How does an antibody grip a helical surface where greasy side chains lie among charged ones? Leucines and aromatic rings favor burial, while nearby acids and bases need water or a polar partner. That is the problem posed by this site on a TraR/DksA C4-type zinc finger protein from Dasania. No binding experiments were done: every structure and outcome here is a computed prediction.

The target sequence is: MMNTQDKNKLIKQIEQRVIFLKQELLANDSLSVKKQIQSDDSSANLDLTIGAPVDETVYAGHRKELAELVKSFEWLNSEDAGYCELCGNTIPVARLEVVPHSRSCIECAAKQH

The starting antibody Fv is: VH: QVQLVQSGAELKKPGSSVKVSCKASGYTFTHFDINWVKQAPGQGLEWIGRIDPADDETHYNQDFKDKATLTVDKSTNTAYMELSSLRSEDTAVYYCARSVDPLISDWGQGTLVTVSS VL: DIQMTQSPSTLSASVGDRVTITCKASENIYSFLSWYQQKPGKAPKLLIYGASTLHTGVPSRFSGSGSGTDFTLTISSLQPDDFATYYCGQDLKTPITFGQGTKVEVK

Predicted structure:
């Protein structure tokens, strides 16, 4: 059974992580495309800084974590807080402190591979 | 550089409709939501709704559910808001804005819609 | 819907003054509070999010504090560029809601 102190600590942890992920998404989602310029200065072409698109794998990972954290935030504020979404067993607080975006006990999480 | 460029000012008669465009650039269009916000003359900010360009999912403020329709065109990186059955109360500047669900980070320049007989 | 109430509605100040604007939410919004600056004829500009995180490019004289229901925007030494209307907004849940605004004007 999750007490109010543990719940509030987890909520604060999620809050901080959500803000961090938003900061990362805002800072890292820029595109620059350096136009190929034909010029007499061939060395300028060798010093091209090619703006890369956002790494889709990193972006997708951050967006997925953000979405799961929002769900866990809502779950912690509900009557279901601390109970595995799949089996209903109590999840140890220590697990939630390590993987705050999870709402499944270690047994059920292992079965979803 | 993130830019949201909106279509120009509109003068409309009561009962008509208007479609405001918002062309996005400087970021991956499908990575962020597009929101629409109303600011009536001399008034504060009122959220109309948002659309996720990745899957066209929309969320509306209940006060605008029968007034506004949000769409996107991913091929042109453009969001649209259509306002129907225009009345004088709909006279306002309308902003499009980019968000990281639901934190609004970047705003278009605004589109003045004037509804007048 | 979460109601956001700002005070004061209007604030007269001189360059160099420390300016404080408050925002109160009708229910707990944790730290999901943003501050925006708007000048006449211009779009709002994000200043602070997460109650206290300064957005890129915003001068360090701007700061935010608070959590729960009570929040504060502070301008440590008001500059001529800071005369504007300021809005708080909650971004915890939809509908996104804003305070009514605080106009900071020349004394």

Numbering runs sequentially along each chain, without following an antibody scheme. Each design is made from the running best and compared with it.

The first design combines heavy-chain Phe32→Trp / light-chain Leu92→Arg. Phe32 rests against target Asp29, and Leu92 against target Phe73. Does the pair weaken or strengthen binding?

Prediction: It strengthens binding and becomes the running best. Trp32 meets target Leu25 and Leu26 and hydrogen-bonds to target Tyr59. Arg92 keeps the Phe73 contact and adds a salt bridge to target Glu74. Both side chains offer nonpolar surface plus a polar group, which may suit this mixed site, though their contributions cannot be separated.

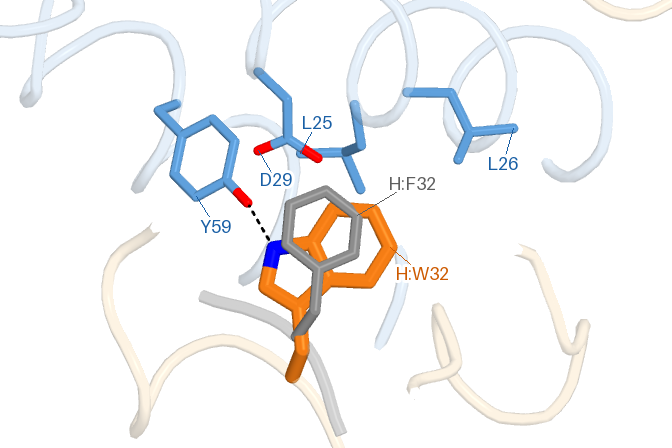
Heavy-chain Phe32→Trp near target Leu25, Leu26, Asp29 and Tyr59, with the old side chain gray, the new one orange and target residues blue. Throughout, dashed lines are the polar contacts of just the one model drawn; the description keeps to bonds found in a majority of the models.

Heavy-chain Trp32→Val replaces the indole that touches target Leu25, Leu26 and Tyr59. Is it an upgrade?

Prediction: No, a downgrade. Val32 only grazes target Leu26, Tyr59 and Arg63, and a new salt bridge from heavy-chain Asp52 to Arg63 does not compensate. Valine probably lacks the reach, and its side chain cannot hydrogen-bond.

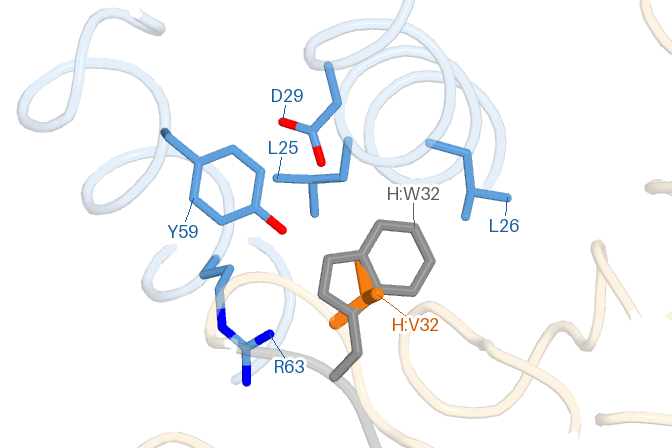
Heavy-chain Trp32→Val near target Leu25, Leu26 and Tyr59.

In light-chain His55→Phe / Arg92→Ser, the histidine touches target Leu26, and the arginine target Phe73 and Glu74. How does this look for binding?

Prediction: Very poor; binding deteriorates sharply. Phe55 still touches Leu26, but Ser92 only brushes Phe73 and loses the salt bridge. That loss is the likelier cause, although neither mutation is tested alone.

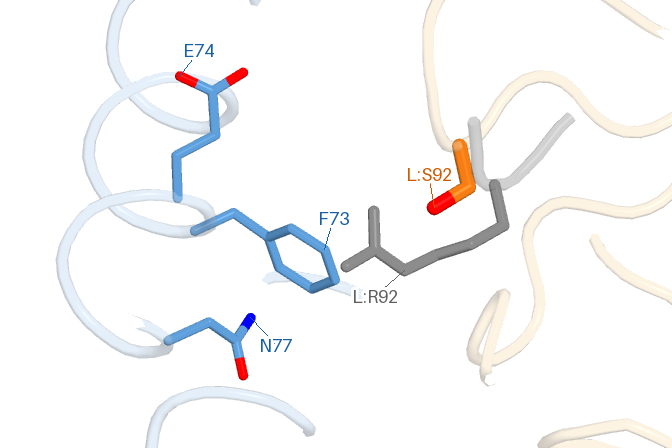
Light-chain Arg92→Ser near target Phe73, Glu74 and Asn77.

Heavy-chain Val100→Ile lengthens a CDR-H3 side chain lying against target Leu25. Does it weaken or strengthen binding?

Prediction: Neither; binding is about steady, and Val100 stays. Isoleucine keeps Leu25 and also reaches target Leu66. There seems to be room for the extra carbon, but little reward for it.

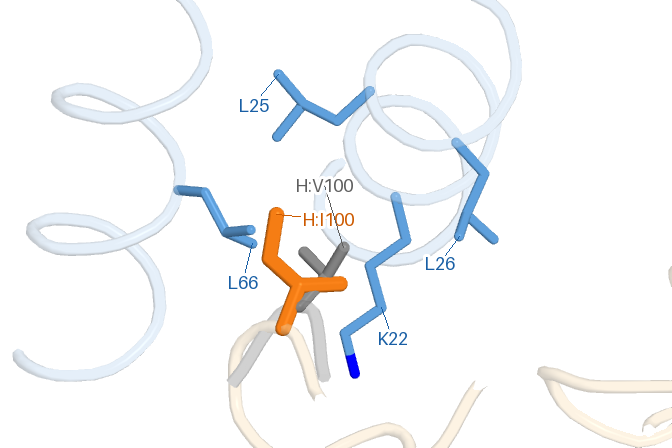
Heavy-chain Val100→Ile near target Leu25, Leu26 and Leu66.

Heavy-chain Leu103→Val shortens a side chain that leans on target Lys22. Is this an upgrade?

Prediction: No, a large downgrade. Val103 still touches Lys22, so the contacts do not explain the drop. Branching closer to the backbone might disturb the loop's shape.

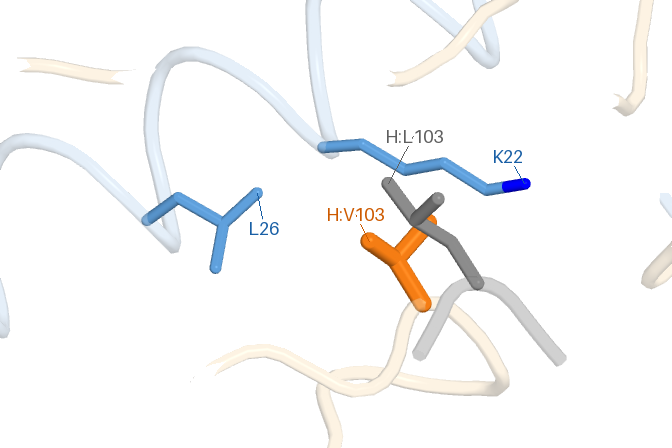
Heavy-chain Leu103→Val near target Lys22 and Leu26.

Light-chain Tyr49→Ala / Arg92→Ile alters a framework ring spanning target Lys22, Gln23 and Leu26, along with the arginine beside target Phe73 and Glu74. How does binding fare?

Prediction: Very poorly. Ala49 has no lasting hold on the target, and Ile92 keeps Phe73 but cannot pair with Glu74. Either loss could matter, and a new hydrogen bond from light-chain Thr53 to Gln23 does not offset them.

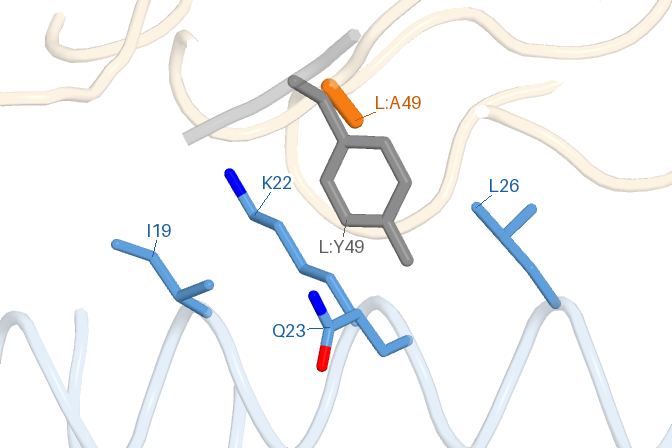
Light-chain Tyr49→Ala near target Lys22, Gln23 and Leu26.

Consider heavy-chain Arg98→Leu / light-chain Tyr30→Ser. Arg98 forms a salt bridge with target Asp29, while Tyr30 touches target Ile11, Glu15 and Phe73 and hydrogen-bonds to target Asn77. Does the pair weaken or strengthen binding?

Prediction: It weakens binding greatly. Leu98 finds no stable partner, and Ser30 keeps only Glu15, to which neighboring light-chain Ser31 loses its hydrogen bonds. Losing a charge pair and a ring that links two helices plausibly explains this.

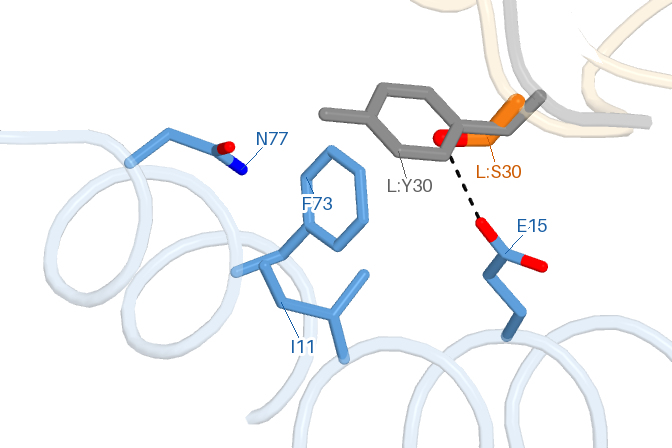
Light-chain Tyr30→Ser near target Ile11, Glu15, Phe73 and Asn77.

Light-chain Tyr49→Asn puts a small amide in place of the ring over target Lys22, Gln23 and Leu26. Is that an upgrade?

Prediction: No, a downgrade. Asn49 only skims Gln23 and Leu26, and heavy-chain Trp32 loses its hydrogen bond to target Tyr59. This single mutation suggests that tyrosine's broad face matters here.

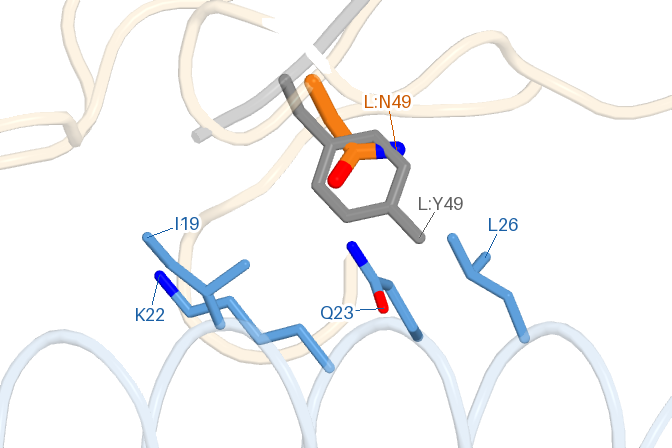
Light-chain Tyr49→Asn near target Lys22, Gln23 and Leu26.

With heavy-chain Trp32→Asn / light-chain Arg92→Tyr, the indole's contacts with target Leu25, Leu26 and Tyr59 are in play, as are the arginine's with target Phe73 and Glu74. How does this look for binding?

Prediction: Very poor; binding falls steeply. Asn32 keeps the Tyr59 hydrogen bond without the leucine contacts, while Tyr92 keeps Phe73 without the salt bridge. Each does half its predecessor's job, which together appears insufficient.

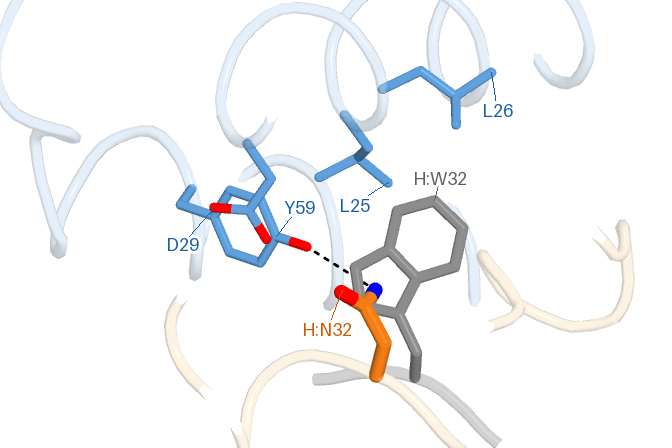
Heavy-chain Trp32→Asn near target Leu25, Leu26 and Tyr59.

Take heavy-chain Ser105→Asp / light-chain Tyr49→Val. Ser105 grazes target Leu26, and Tyr49 covers target Lys22, Gln23 and Leu26. Does binding weaken or strengthen?

Prediction: It weakens greatly. Val49 retains only Gln23, and Asp105 presses against Leu26. Trading a ring for a carboxylate beside a leucine is probably unfavorable, though the mutations' shares are unknown.

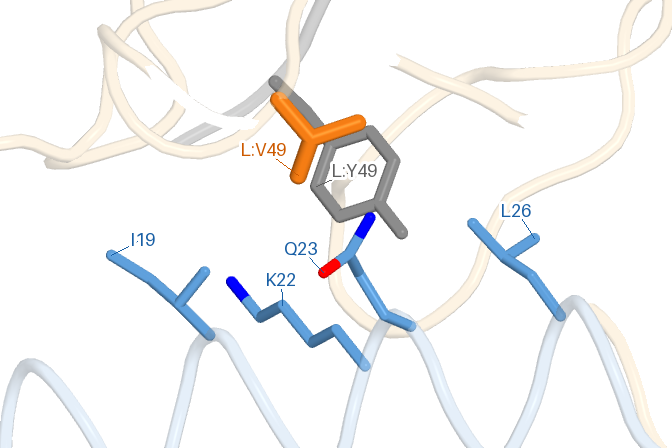
Light-chain Tyr49→Val near target Lys22, Gln23 and Leu26.

Light-chain Tyr30→Thr / Ser31→Gln changes neighbors in CDR-L1. Tyr30 contacts target Ile11, Glu15, Phe73 and Asn77, and Ser31 hydrogen-bonds to Glu15 through backbone and side chain. Is the pair an upgrade?

Prediction: No, a large downgrade. The modelled arrangement is too uncertain to read contacts from. Removal of the ring is a reasonable suspect, since the Ser30 design also fares badly.

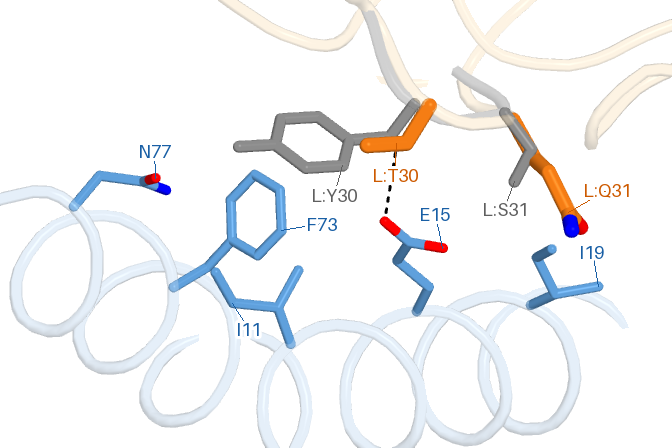
Light-chain Tyr30→Thr / Ser31→Gln near target Ile11, Glu15, Phe73 and Asn77.

Heavy-chain His31→Tyr swaps a ring that sits against target Tyr59 and Arg63, at a position whose backbone hydrogen-bonds to Arg63. How does it look for binding?

Prediction: Promising; binding improves, and this becomes the running best. Tyr31 keeps the same partners. Elsewhere, heavy-chain Val100 gains target Leu26, while light-chain Asp91 loses a salt bridge to target Lys22. These contacts give no clear reason for the gain.

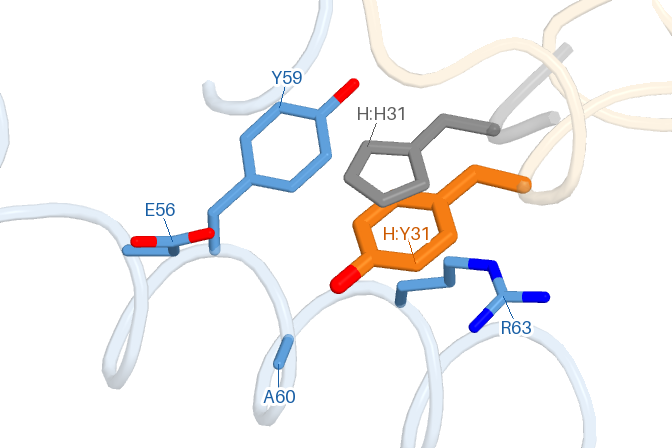
Heavy-chain His31→Tyr near target Tyr59 and Arg63.

Heavy-chain Tyr31→Arg / Ile34→Met replaces that tyrosine beside target Tyr59 and Arg63, plus an isoleucine with no regular target contact. Does this weaken or strengthen binding?

Prediction: It weakens binding. Arg31 gains a salt bridge to target Glu56, but heavy-chain Trp32 loses contact with Arg63 and target Leu66. Met34 stays off the target. A positive charge near Arg63 may be unwelcome, or methionine may shift the loop from within.

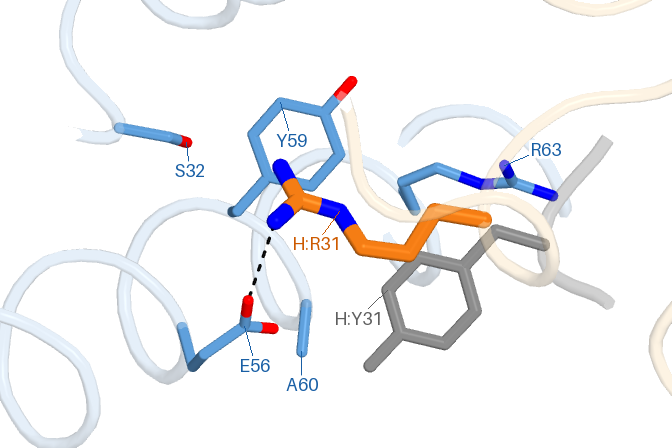
Heavy-chain Tyr31→Arg near target Glu56, Tyr59 and Arg63.

In light-chain Tyr49→Lys / Thr53→Leu, the tyrosine now lies against target Gln23 and Leu26, and the threonine brushes target Ile19 and Gln23. Is this an upgrade?

Prediction: No, a downgrade. Lys49 keeps both partners, and Leu53 makes fuller contact with Ile19 and Gln23, so lost contacts are not the explanation. A flexible, charged chain may substitute poorly for a flat ring.

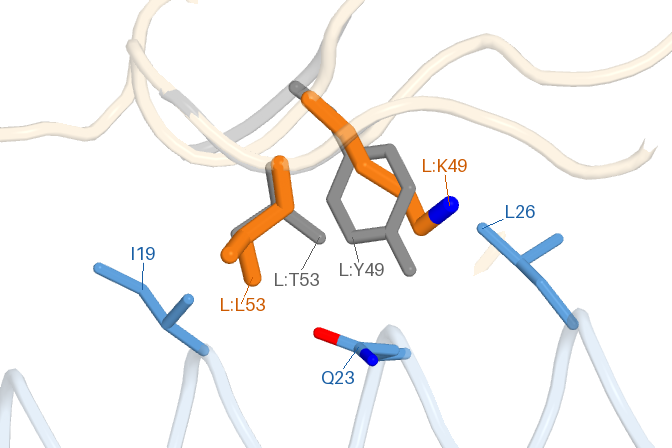
Light-chain Tyr49→Lys / Thr53→Leu near target Ile19, Gln23 and Leu26, with the old binder laid onto the new pose.

Light-chain Ser31→Val changes a residue that hydrogen-bonds to target Glu15. How does it look for binding?

Prediction: Unremarkable, with binding about unchanged, so Ser31 stays. Val31 rests against Glu15 without the hydrogen bonds. They appear replaceable, which adds to the suspicion that losing Tyr30 harms the earlier Thr30/Gln31 design.

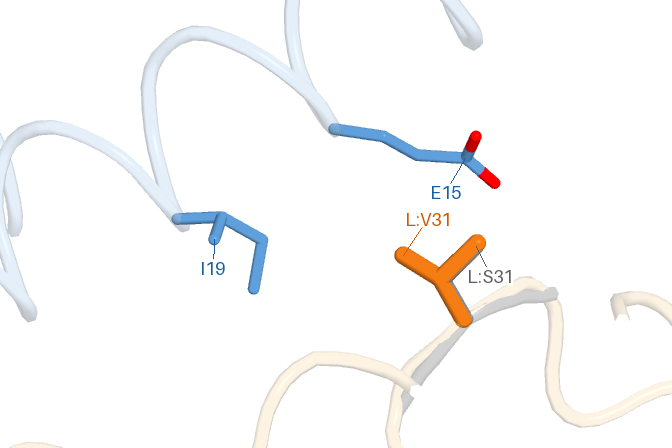
Light-chain Ser31→Val near target Glu15 and Ile19.

Heavy-chain Gly26→Asp / Arg98→Gly alters a glycine that makes no consistent target contact and the arginine paired with target Asp29. Does binding weaken or strengthen?

Prediction: It weakens. Gly98 loses the salt bridge, and Asp26 only grazes target Gln38. Heavy-chain Trp32 also gives up target Leu25, Arg63 and Leu66 while gaining Leu26. Arg98 may both supply a charge and help position the indole.

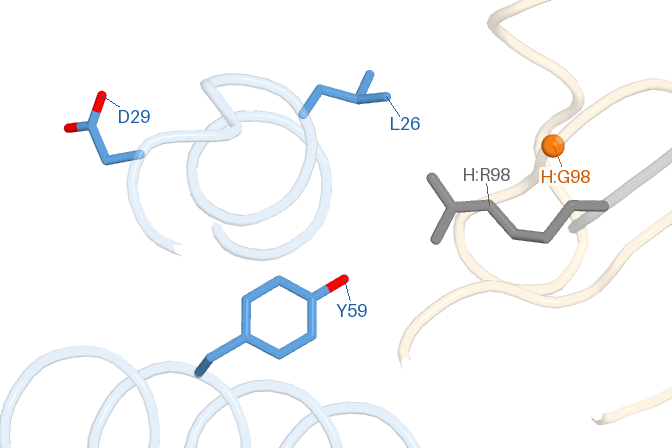
Heavy-chain Arg98→Gly near target Leu26, Asp29 and Tyr59.

Heavy-chain Leu103→Phe / light-chain Asp91→Leu acts around target Lys22, which the leucine leans on and the aspartate only just reaches. Is it an upgrade?

Prediction: No, a large downgrade. Phe103 keeps Lys22 and adds a backbone hydrogen bond to it, but Leu91 falls out of contact, and light-chain Arg92 loses its salt bridge to target Glu74. Removing an acid near the lysine may be costly, or position 103 may be particular about shape.

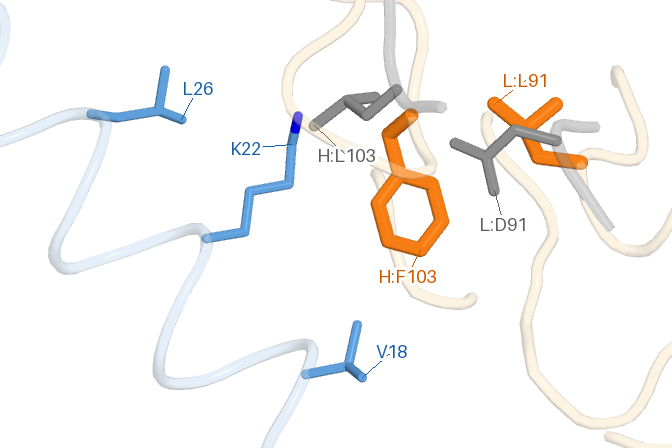
Heavy-chain Leu103→Phe / light-chain Asp91→Leu near target Val18, Lys22 and Leu26.

In heavy-chain Tyr31→Glu / Pro102→Gln, the tyrosine touches target Tyr59 and Arg63, and the proline skims target Lys22. How does this look for binding?

Prediction: Promising; binding improves, giving a new running best. Glu31 gives up Tyr59 but keeps its contact and backbone hydrogen bond with Arg63. Gln102 has no persistent target partner, yet neighboring heavy-chain Asp101 gains a salt bridge to Lys22. Removing proline may let the loop adjust, and an acid may suit Arg63's surroundings, but neither mutation is isolated.

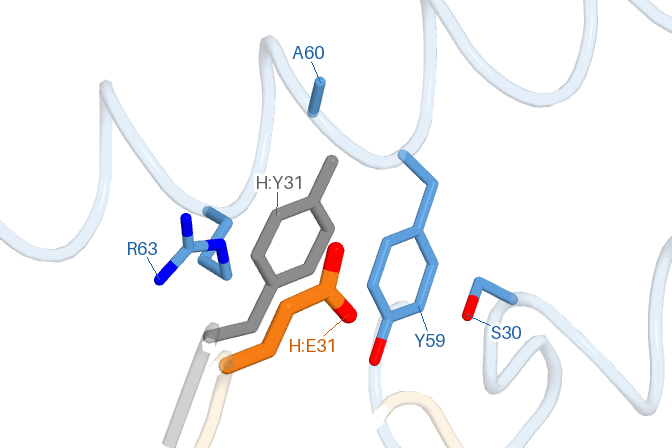
Heavy-chain Tyr31→Glu near target Tyr59 and Arg63.

That design is the best overall, carrying heavy-chain His31→Glu / Phe32→Trp / Pro102→Gln and light-chain Leu92→Arg. It is predicted to bind far better than the start, with a confidently modelled interface.

Its sequence is: VH: QVQLVQSGAELKKPGSSVKVSCKASGYTFTEWDINWVKQAPGQGLEWIGRIDPADDETHYNQDFKDKATLTVDKSTNTAYMELSSLRSEDTAVYYCARSVDQLISDWGQGTLVTVSS VL: DIQMTQSPSTLSASVGDRVTITCKASENIYSFLSWYQQKPGKAPKLLIYGASTLHTGVPSRFSGSGSGTDFTLTISSLQPDDFATYYCGQDRKTPITFGQGTKVEVK

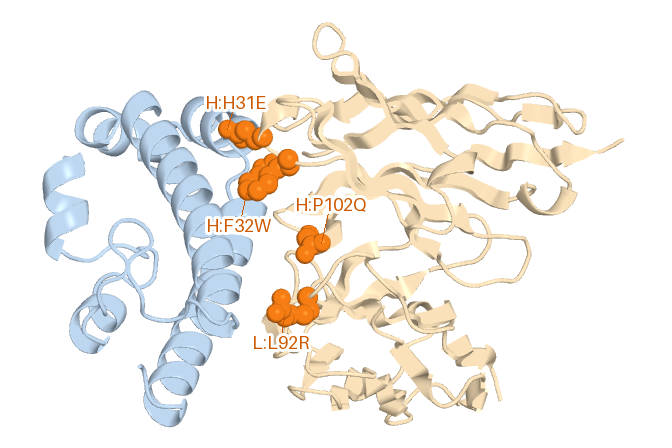
The whole final complex, with the target pale blue, the binder pale orange and side chains that differ from the start as orange spheres.

What, then, does this target want? The predictions favor broad aromatic side chains with a polar group: heavy-chain Trp32 among target Leu25, Tyr59, Arg63 and Leu66; light-chain Tyr49 across target Lys22, Gln23 and Leu26; and light-chain Tyr30 between target Ile11, Glu15, Phe73 and Asn77.

Around these, they favor complementary charges, though the evidence comes from combined mutations. Light-chain Arg92 pairs with target Glu74, heavy-chain Arg98 with target Asp29, and heavy-chain Asp101 and light-chain Asp91 with target Lys22. Heavy-chain 103 does best as leucine. There is more latitude at heavy-chain 31 (tyrosine, or glutamate alongside Gln102), heavy-chain 100 (valine or isoleucine) and light-chain 31 (serine or valine).

The predictions argue against shrinking the aromatic anchors, replacing the paired arginines, or adding a contact at the expense of those already holding the interface together.